# Designing a minibinder for an Immunity protein 30 domain

How can a small protein hold on to a helical surface that mixes acidic, basic and hydrophobic side chains? Binding strips water from both partners, so charged groups need compensating contacts and nonpolar groups need a close fit. Here the target is an Immunity protein 30 domain-containing protein from Bacillota, and the binder has 66 residues.

Target sequence: MDINIEAKKLKDNRLLKTEEEIRNFEQAVENIISMKDVNNIKYLCLGFDDSTEHDEVMFGLIHAIESYDKMFGAEEALAKLAEAIPDMYPHAKEWVKVLHKRILNDAPSRKIYVKVISNSDSSIKKTVIDLFSDIMEKNPSKFEMAVNEFLAGLN

Starting binder: MTEQERKYRREAFRYLWRFEEENGYLEYEKAEAAIEEMVALFLSGAIDPFADDAADDIEELIRRYQ

Structure prediction before any mutation:
């Protein structure tokens, strides 16, 4: 099973315009997960697109990526997610926001992500700071406490 | 996984997504357990995910995993 073939299937089908595209996309996700390699998170992240016709399939991809926290530990999995962020802009910017809202909503993951982002290169750190600021501004009643805690912990 | 299971799994994710946007996100393991139960109920015919009144039953199911 070749990771590059499966990643190409994700990218080529991510707009999910037909039943065949959906089937190919979901099969590629399952195949990639079956390889049990945390380094494949970046390939799964290529499956996101803000123009997709099926958000429910994208949500399934989010849960697939999050399954790596259990398999490999949250720190390693979140570090690989952070490394993938640059390859998701601009075409999957809204899905990056969704992934990060989920991190903010889970206090253990949020605490680990402080360490991950503190150790990330400056462009990734800036992107996450800007993203969390935007999330807080758009829904302060839900996210203000979590974002403020995260930003206060950054070095 | 069969084609029917895949279709029901997508419906389960759609319901979970809607629930989580309104009610807060479930922990990963609880979310996966809720998905598995929904798919099982859809396959058995105990809940028809396409019925007009299915959302209330499904929301109550997901709430048990909070």
């Amino acid at each position: 099973m070749d990771i590059n073939i499966e990643a190409k299937k994700l990218k080529d089908n991510r707009l999910l315009k037909t039943e065949e595209e959906i089937r190919n996309f979901e099969q590629a996700v399952e195949n990639i997960i079956s390889m049990k390699d945390v380094n494949n998170i970046k390939y799964l992240c290529l499956g996101f697109d803000d123009s997709t016709e099926h958000d429910e399939v994208m949500f399934g991809l989010i849960h697939a990526i999050e399954s790596y926290d259990k398999m490999f530990g949250a720190e390693e999995a979140l570090a690989k997610l952070a490394e993938a962020i640059p390859d998701m802009y601009p075409h999957a910017k809204e899905w990056v926001k969704v992934l990060h809202k989920r991190i903010l909503n889970d206090a253990p993951s949020r605490k680990i992500y402080v360490k991950v982002i503190s150790n990330s290169d400056s462009s990734i750190k800036k992107t996450v700071i800007d993203l969390f600021s935007d999330i807080m501004e758009k829904n302060p009643s839900k996210f203000e406490m979590a974002v403020n805690e995260f930003l206060a912990g950054l070095n | 996984m069969t084609e029917q299971e895949r279709k029901y799994r997508r419906e389960a994710f759609r319901y979970l997504w809607r629930f989580e946007e309104e009610n807060g996100y479930l922990e990963y393991e609880k979310a996966e357990a809720a998905i598995e139960e929904m798919v099982a109920l859809f396959l058995s015919g105990a809940i028809d995910p396409f019925a007009d009144d299915a959302a209330d039953d499904i929301e109550e199911l997901i709430r048990r995993y909070q």

All structures and binding effects here are computational predictions, not experimental measurements. Each round modifies the working design, meaning the best binder so far, and is judged against it.

## Round 1: R10->E

Binder R10, in the first helix, forms salt bridges with target E19 and E26 and lies against I22 and V57. The R10->E variant is predicted to bind far less tightly than the working design.

No reliable binding arrangement emerges. Placing a negative charge among the target's glutamates probably turns attraction into repulsion, and R10 stays.

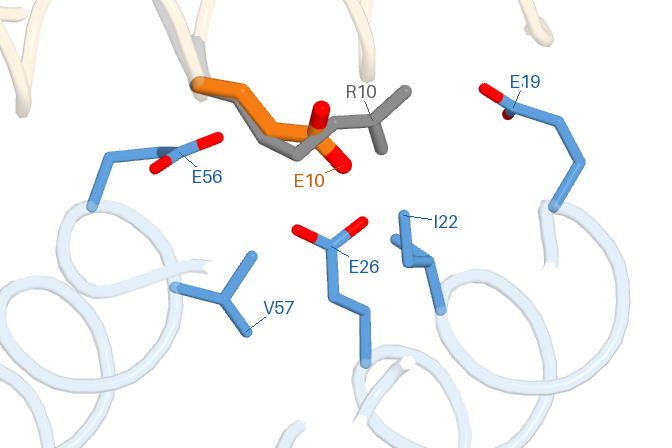
R10->E overlaid on the earlier pose near target E19, I22, E26 and V57, with the old side chain gray, the new one orange and target residues blue. Each close-up shows one of several predicted models, with close polar atoms joined by dashes; the text follows the consensus of the predictions, so the two can differ.

## Round 2: E21->D

Binder E21, late in the first helix, only grazes target K142. One would expect the E21->D variant to bind much more weakly.

The complex cannot be modelled with confidence, which so faint a contact does not explain. Aspartate's lower helix propensity may contribute. E21 is retained.

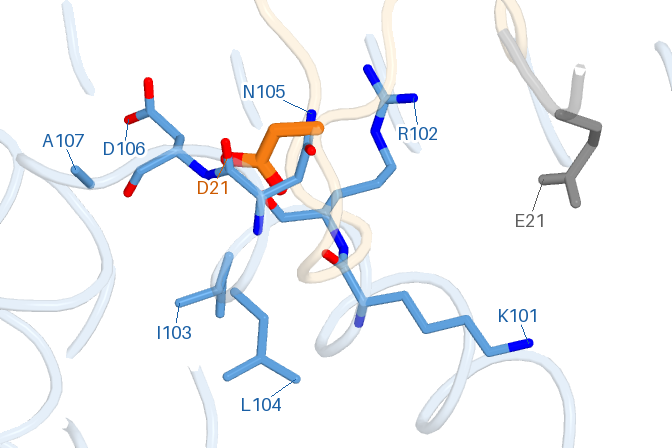
E21->D overlaid on the earlier pose beside target K101 through A107.

## Round 3: R6->S

Binder R6, early in the first helix, makes a salt bridge with target E30. Relative to the working design, R6->S is predicted to bind worse.

Serine merely brushes target E26, and binder R10 loses its packing against that residue. A short, neutral side chain apparently cannot replace arginine's reach and charge, so R6 remains.

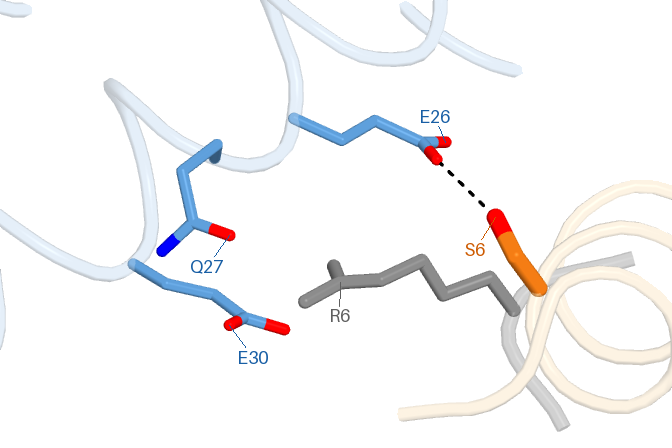
R6->S with target E26, Q27 and E30.

## Round 4: E27->T

Binder E27 sits in the loop between the first two helices and has no persistent target contact. If E27->T is introduced, binding is predicted to improve greatly.

Threonine lightly touches target N105 and D106. Binder Y25 gains a backbone hydrogen bond to N105, while binder F13 and E32 now meet target E56 and H63, respectively. Binder E29 gives up its salt bridge with target K70. Removing a negative charge near D106 may let the loop settle closer. T27 enters the working design.

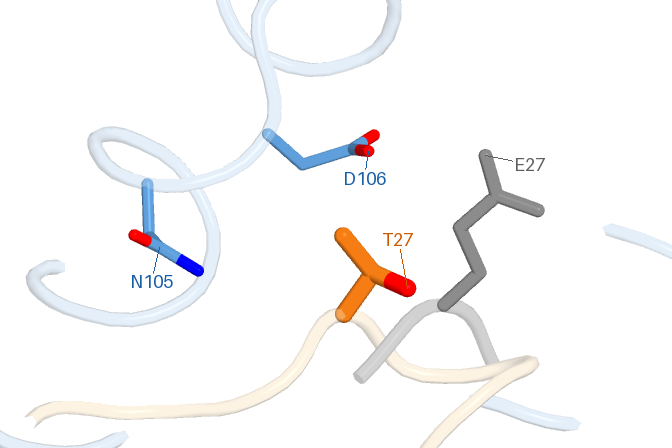
E27->T beside target N105 and D106.

## Round 5: R10->F

Binder R10 now rests against target I22, E26 and V57, still pairing with the charge of E26. The computed ranking places R10->F far below the working design.

The variant has no dependable placement. Phenylalanine might suit I22 and V57, but it is rigid and offers E26 no countercharge, so hydrophobicity alone seems insufficient. R10 stays.

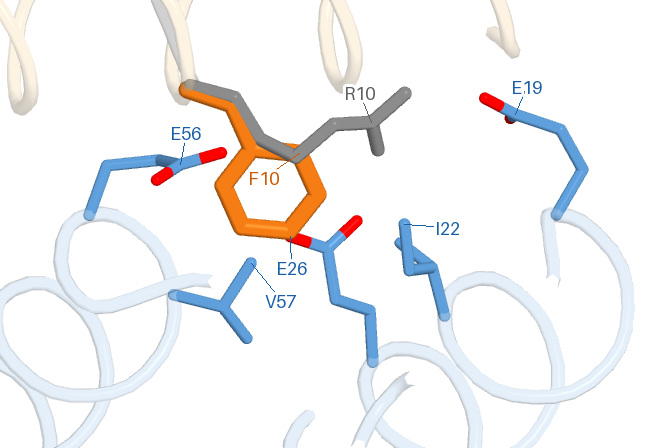
R10->F overlaid on the earlier pose near target I22, E26 and V57.

## Round 6: Y28->D

Binder Y28, in the second helix, covers target H63, E66 and S67. The Y28->D variant is predicted to bind much less tightly.

Its position on the target is uncertain. Aspartate removes a broad ring and would bring negative charge near E66, either of which could be costly. Y28 is kept.

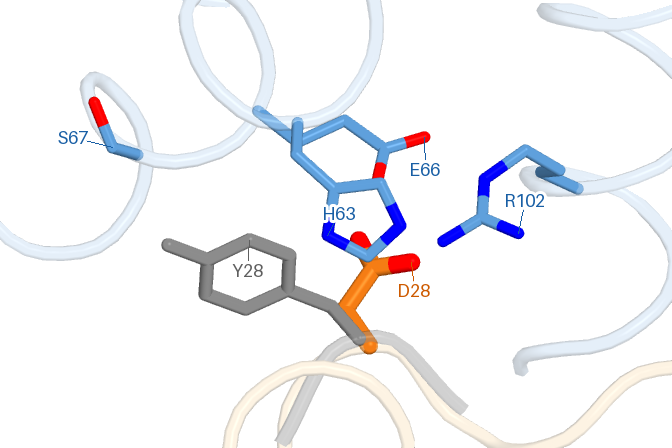
Y28->D overlaid on the earlier pose near target H63, E66 and S67.

## Round 7: L16->E

Binder L16, in the first helix, leans against target F59. One would expect L16->E to weaken binding substantially.

Glutamate finds no lasting partner and the binder shifts. Binder R10 loses packing with target E26, and binder Y25 with target K101 and R102. A carboxylate is costly to bury against an aromatic ring, which plausibly unseats the helix. L16 remains.

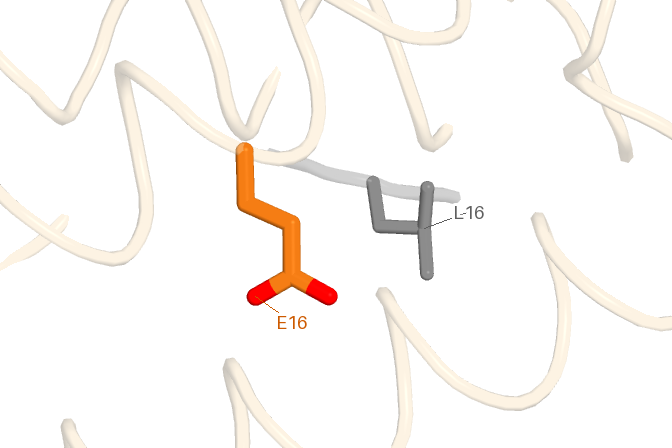
L16->E with the old binder overlaid on the new pose and no target residue close enough to draw.

## Round 8: E3->W/F13->W

In the binder's first helix, E3 now just brushes target R23, while F13 lies across target E56, F59, G60 and H63. Relative to the working design, E3->W/F13->W is expected to bind far worse.

W3 makes no stable contact. W13 keeps the same neighbors, but the binder moves: its R10 leaves target I22 and E26, and its R6 reaches target E19, I22 and H54. The larger ring at 13 may act as a wedge, although this pair cannot separate the two effects. Both replacements are dropped.

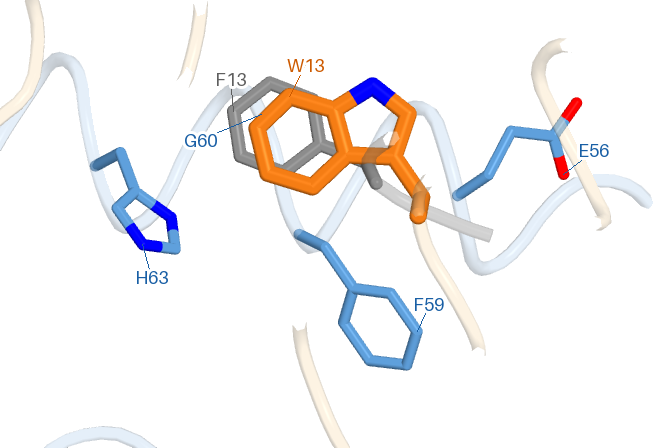
F13->W with target E56, F59, G60 and H63.

## Round 9: R10->H/R14->N

Binder R10 pairs with target E26 beside I22 and V57, and binder R14, a helical turn away, forms a salt bridge with target E56. With R10->H/R14->N, binding is predicted to weaken sharply.

No trustworthy complex results. Both new side chains are shorter and largely neutral, probably leaving these glutamates unpaired. Their separate costs are unknown, and neither is kept.

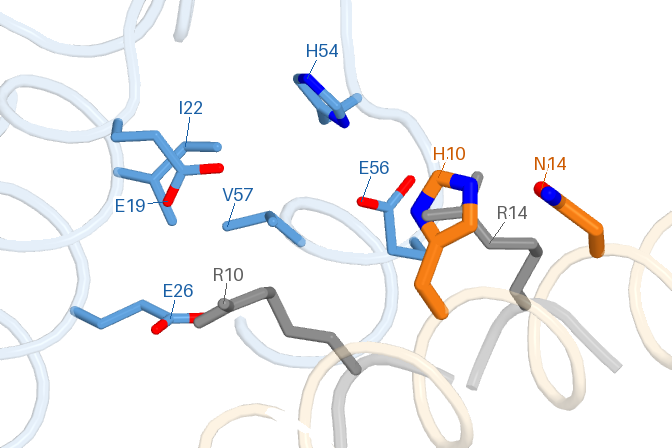
R10->H/R14->N near target I22, E26, E56 and V57.

## Round 10: R10->S

Binder R10 again starts against target I22, E26 and V57. The calculations put R10->S far below the working design.

Its binding mode is unresolved. Serine should neither repel nor crowd the target, which suggests that arginine's charge and long chain actively help. R10 is retained.

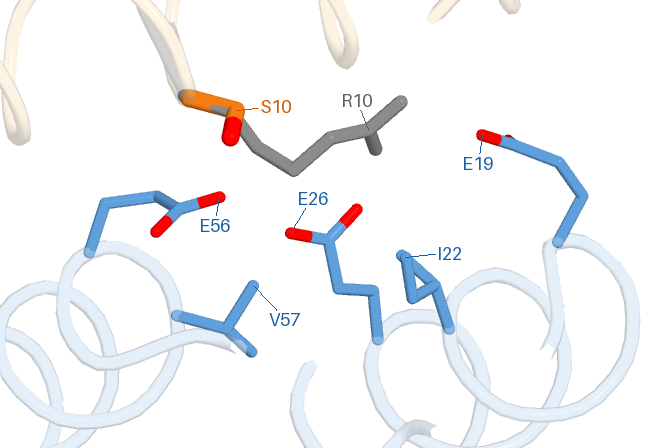
R10->S overlaid on the earlier pose near target I22, E26 and V57.

## Round 11: A31->F

Binder A31, in the second helix, makes glancing contact with target H63. The A31->F variant is predicted to bind about as tightly as the working design.

The ring meets target H63, E66 and R102, and binder L26 gains a backbone hydrogen bond to R102. However, binder E32 loses its packing with H63. Gains and losses may cancel, and the replacement is not adopted.

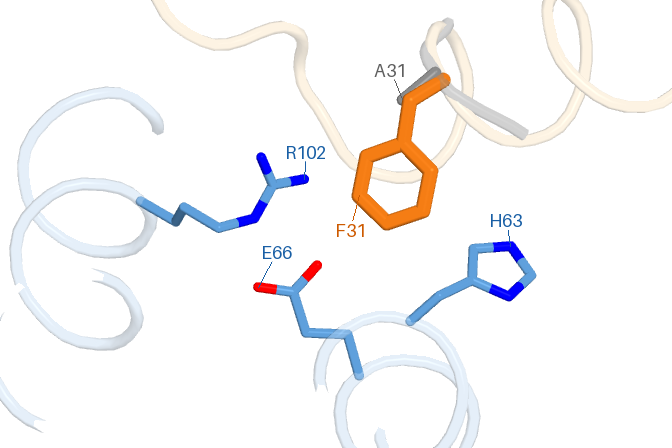
A31->F among target H63, E66 and R102.

## Round 12: E3->W

Binder E3 sits at the interface edge, in faint contact with target R23. One would expect E3->W alone to bind more weakly.

Tryptophan does lie against R23, but that may not make up for losing a complementary charge. E3 stays. The predicted loss is smaller than in round 8, suggesting that W13 added to the damage there.

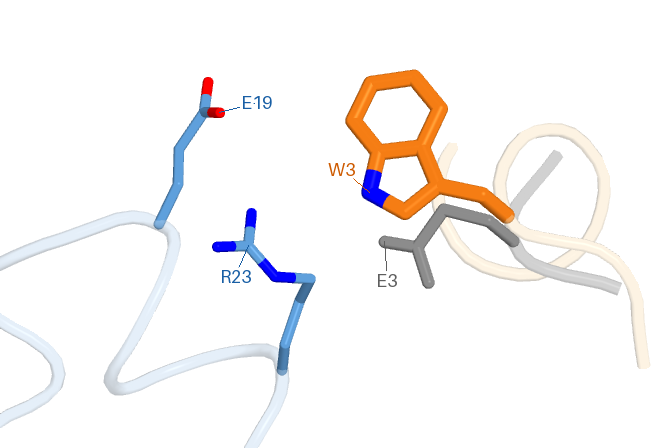
E3->W near target E19 and R23.

## Round 13: F13->L/I35->L

Binder F13 contacts target E56, F59, G60 and H63, while binder I35, in the second helix, has no regular target partner. Relative to the working design, F13->L/I35->L is predicted to bind better.

L13 keeps E56, F59 and G60 but releases H63, which L35 now grazes. A smaller side chain may fit better over G60, or L35 may stabilize its helix. Neither is tested alone, so the credit belongs to the pair, and both are carried forward.

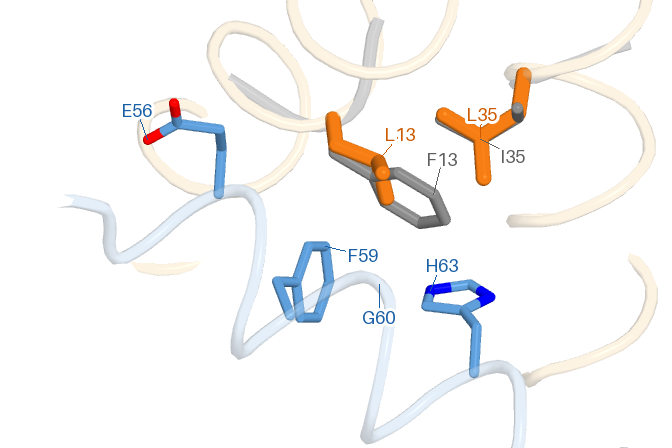
F13->L/I35->L with target E56, F59, G60 and H63.

## Round 14: A31->S

Binder A31 now lies just within reach of target H63 and R102. If A31->S is introduced, binding is predicted to improve.

Serine forms a hydrogen bond with H63. Binder E20 also settles against target F59, although binder E29 approaches the like charge of target D106. The hydroxyl probably gives histidine a polar partner with little added bulk. S31 joins the working design.

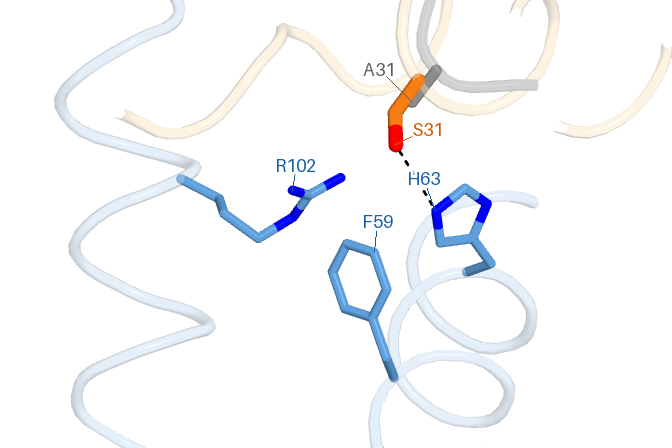
A31->S with target F59, H63 and R102.

## Round 15: R14->Y

Binder R14 lies along target E56 and forms a salt bridge with it. The computed ranking places R14->Y about level with the working design.

Tyrosine keeps the packing without the salt bridge, suggesting that charge is dispensable here if a large side chain covers E56. With no clear gain, R14 stays.

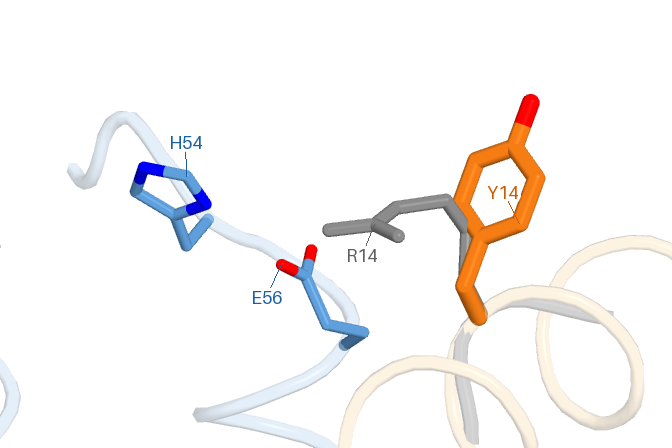
R14->Y near target H54 and E56.

## Round 16: R10->S/L16->F

Binder R10 contacts target I22, E26 and V57, and binder L16 rests on target F59. The R10->S/L16->F variant is predicted to bind far less tightly.

S10 touches target E56 instead, while F16 stays on F59. Binder R6 abandons target E30 for E19 and E26, as though filling the vacancy, and binder Y25 trades packing with target V98 for N105. Given round 10, losing R10 is the likely cause, and the effect of F16 is unknown. Neither is kept.

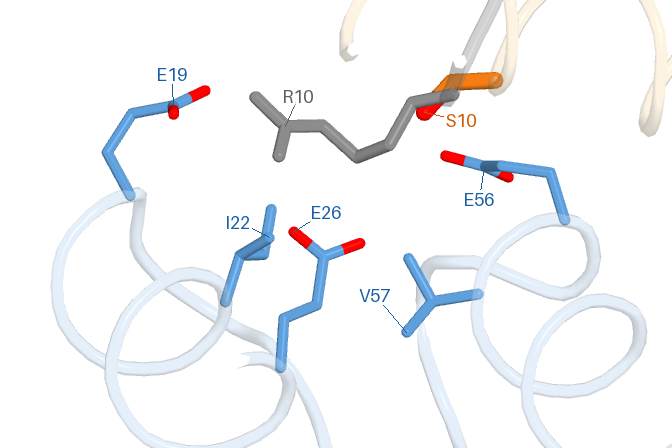
R10->S with target E19, I22, E26, E56 and V57.

## What the target asks of a binder

The best design comes from round 14 and carries F13->L/E27->T/A31->S/I35->L. It is predicted to bind far better than the starting binder, with a confidently modelled interface.

Final binder: MTEQERKYRREALRYLWRFEEENGYLTYEKSEAALEEMVALFLSGAIDPFADDAADDIEELIRRYQ

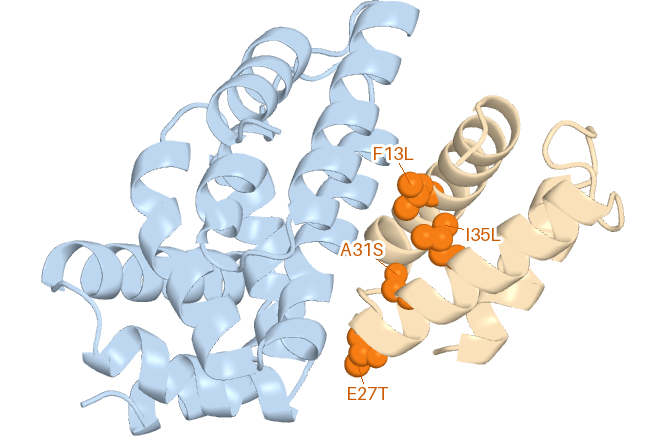
The final complex, with the target pale blue, the binder pale orange and the replaced side chains as orange spheres.

Along the target's acidic patch, the predictions favor long, positive side chains: binder R10 against E26, I22 and V57, and binder R6 against E30. Position 14 accepts arginine or tyrosine over target E56, and position 3 prefers glutamate to tryptophan beside target R23.

Around target F59, they favor nonpolar side chains, with binder L16 and with L13 accompanied by L35. Binder W17 extends this patch to target W95 and V98, binder E20 pairs with target R102, and binder Y25 covers target V98, K101 and R102, although these three positions are never varied.

In the loop and second helix, the favored binder residues are neutral T27 near target D106, aromatic Y28 over target H63, E66 and S67, and small, polar S31, hydrogen bonded to H63.

The predictions argue against giving up R10, placing acids at binder positions 16, 27 or 28, and shortening E21 to aspartate. They also give no support to adding bulky rings simply to gain contact area.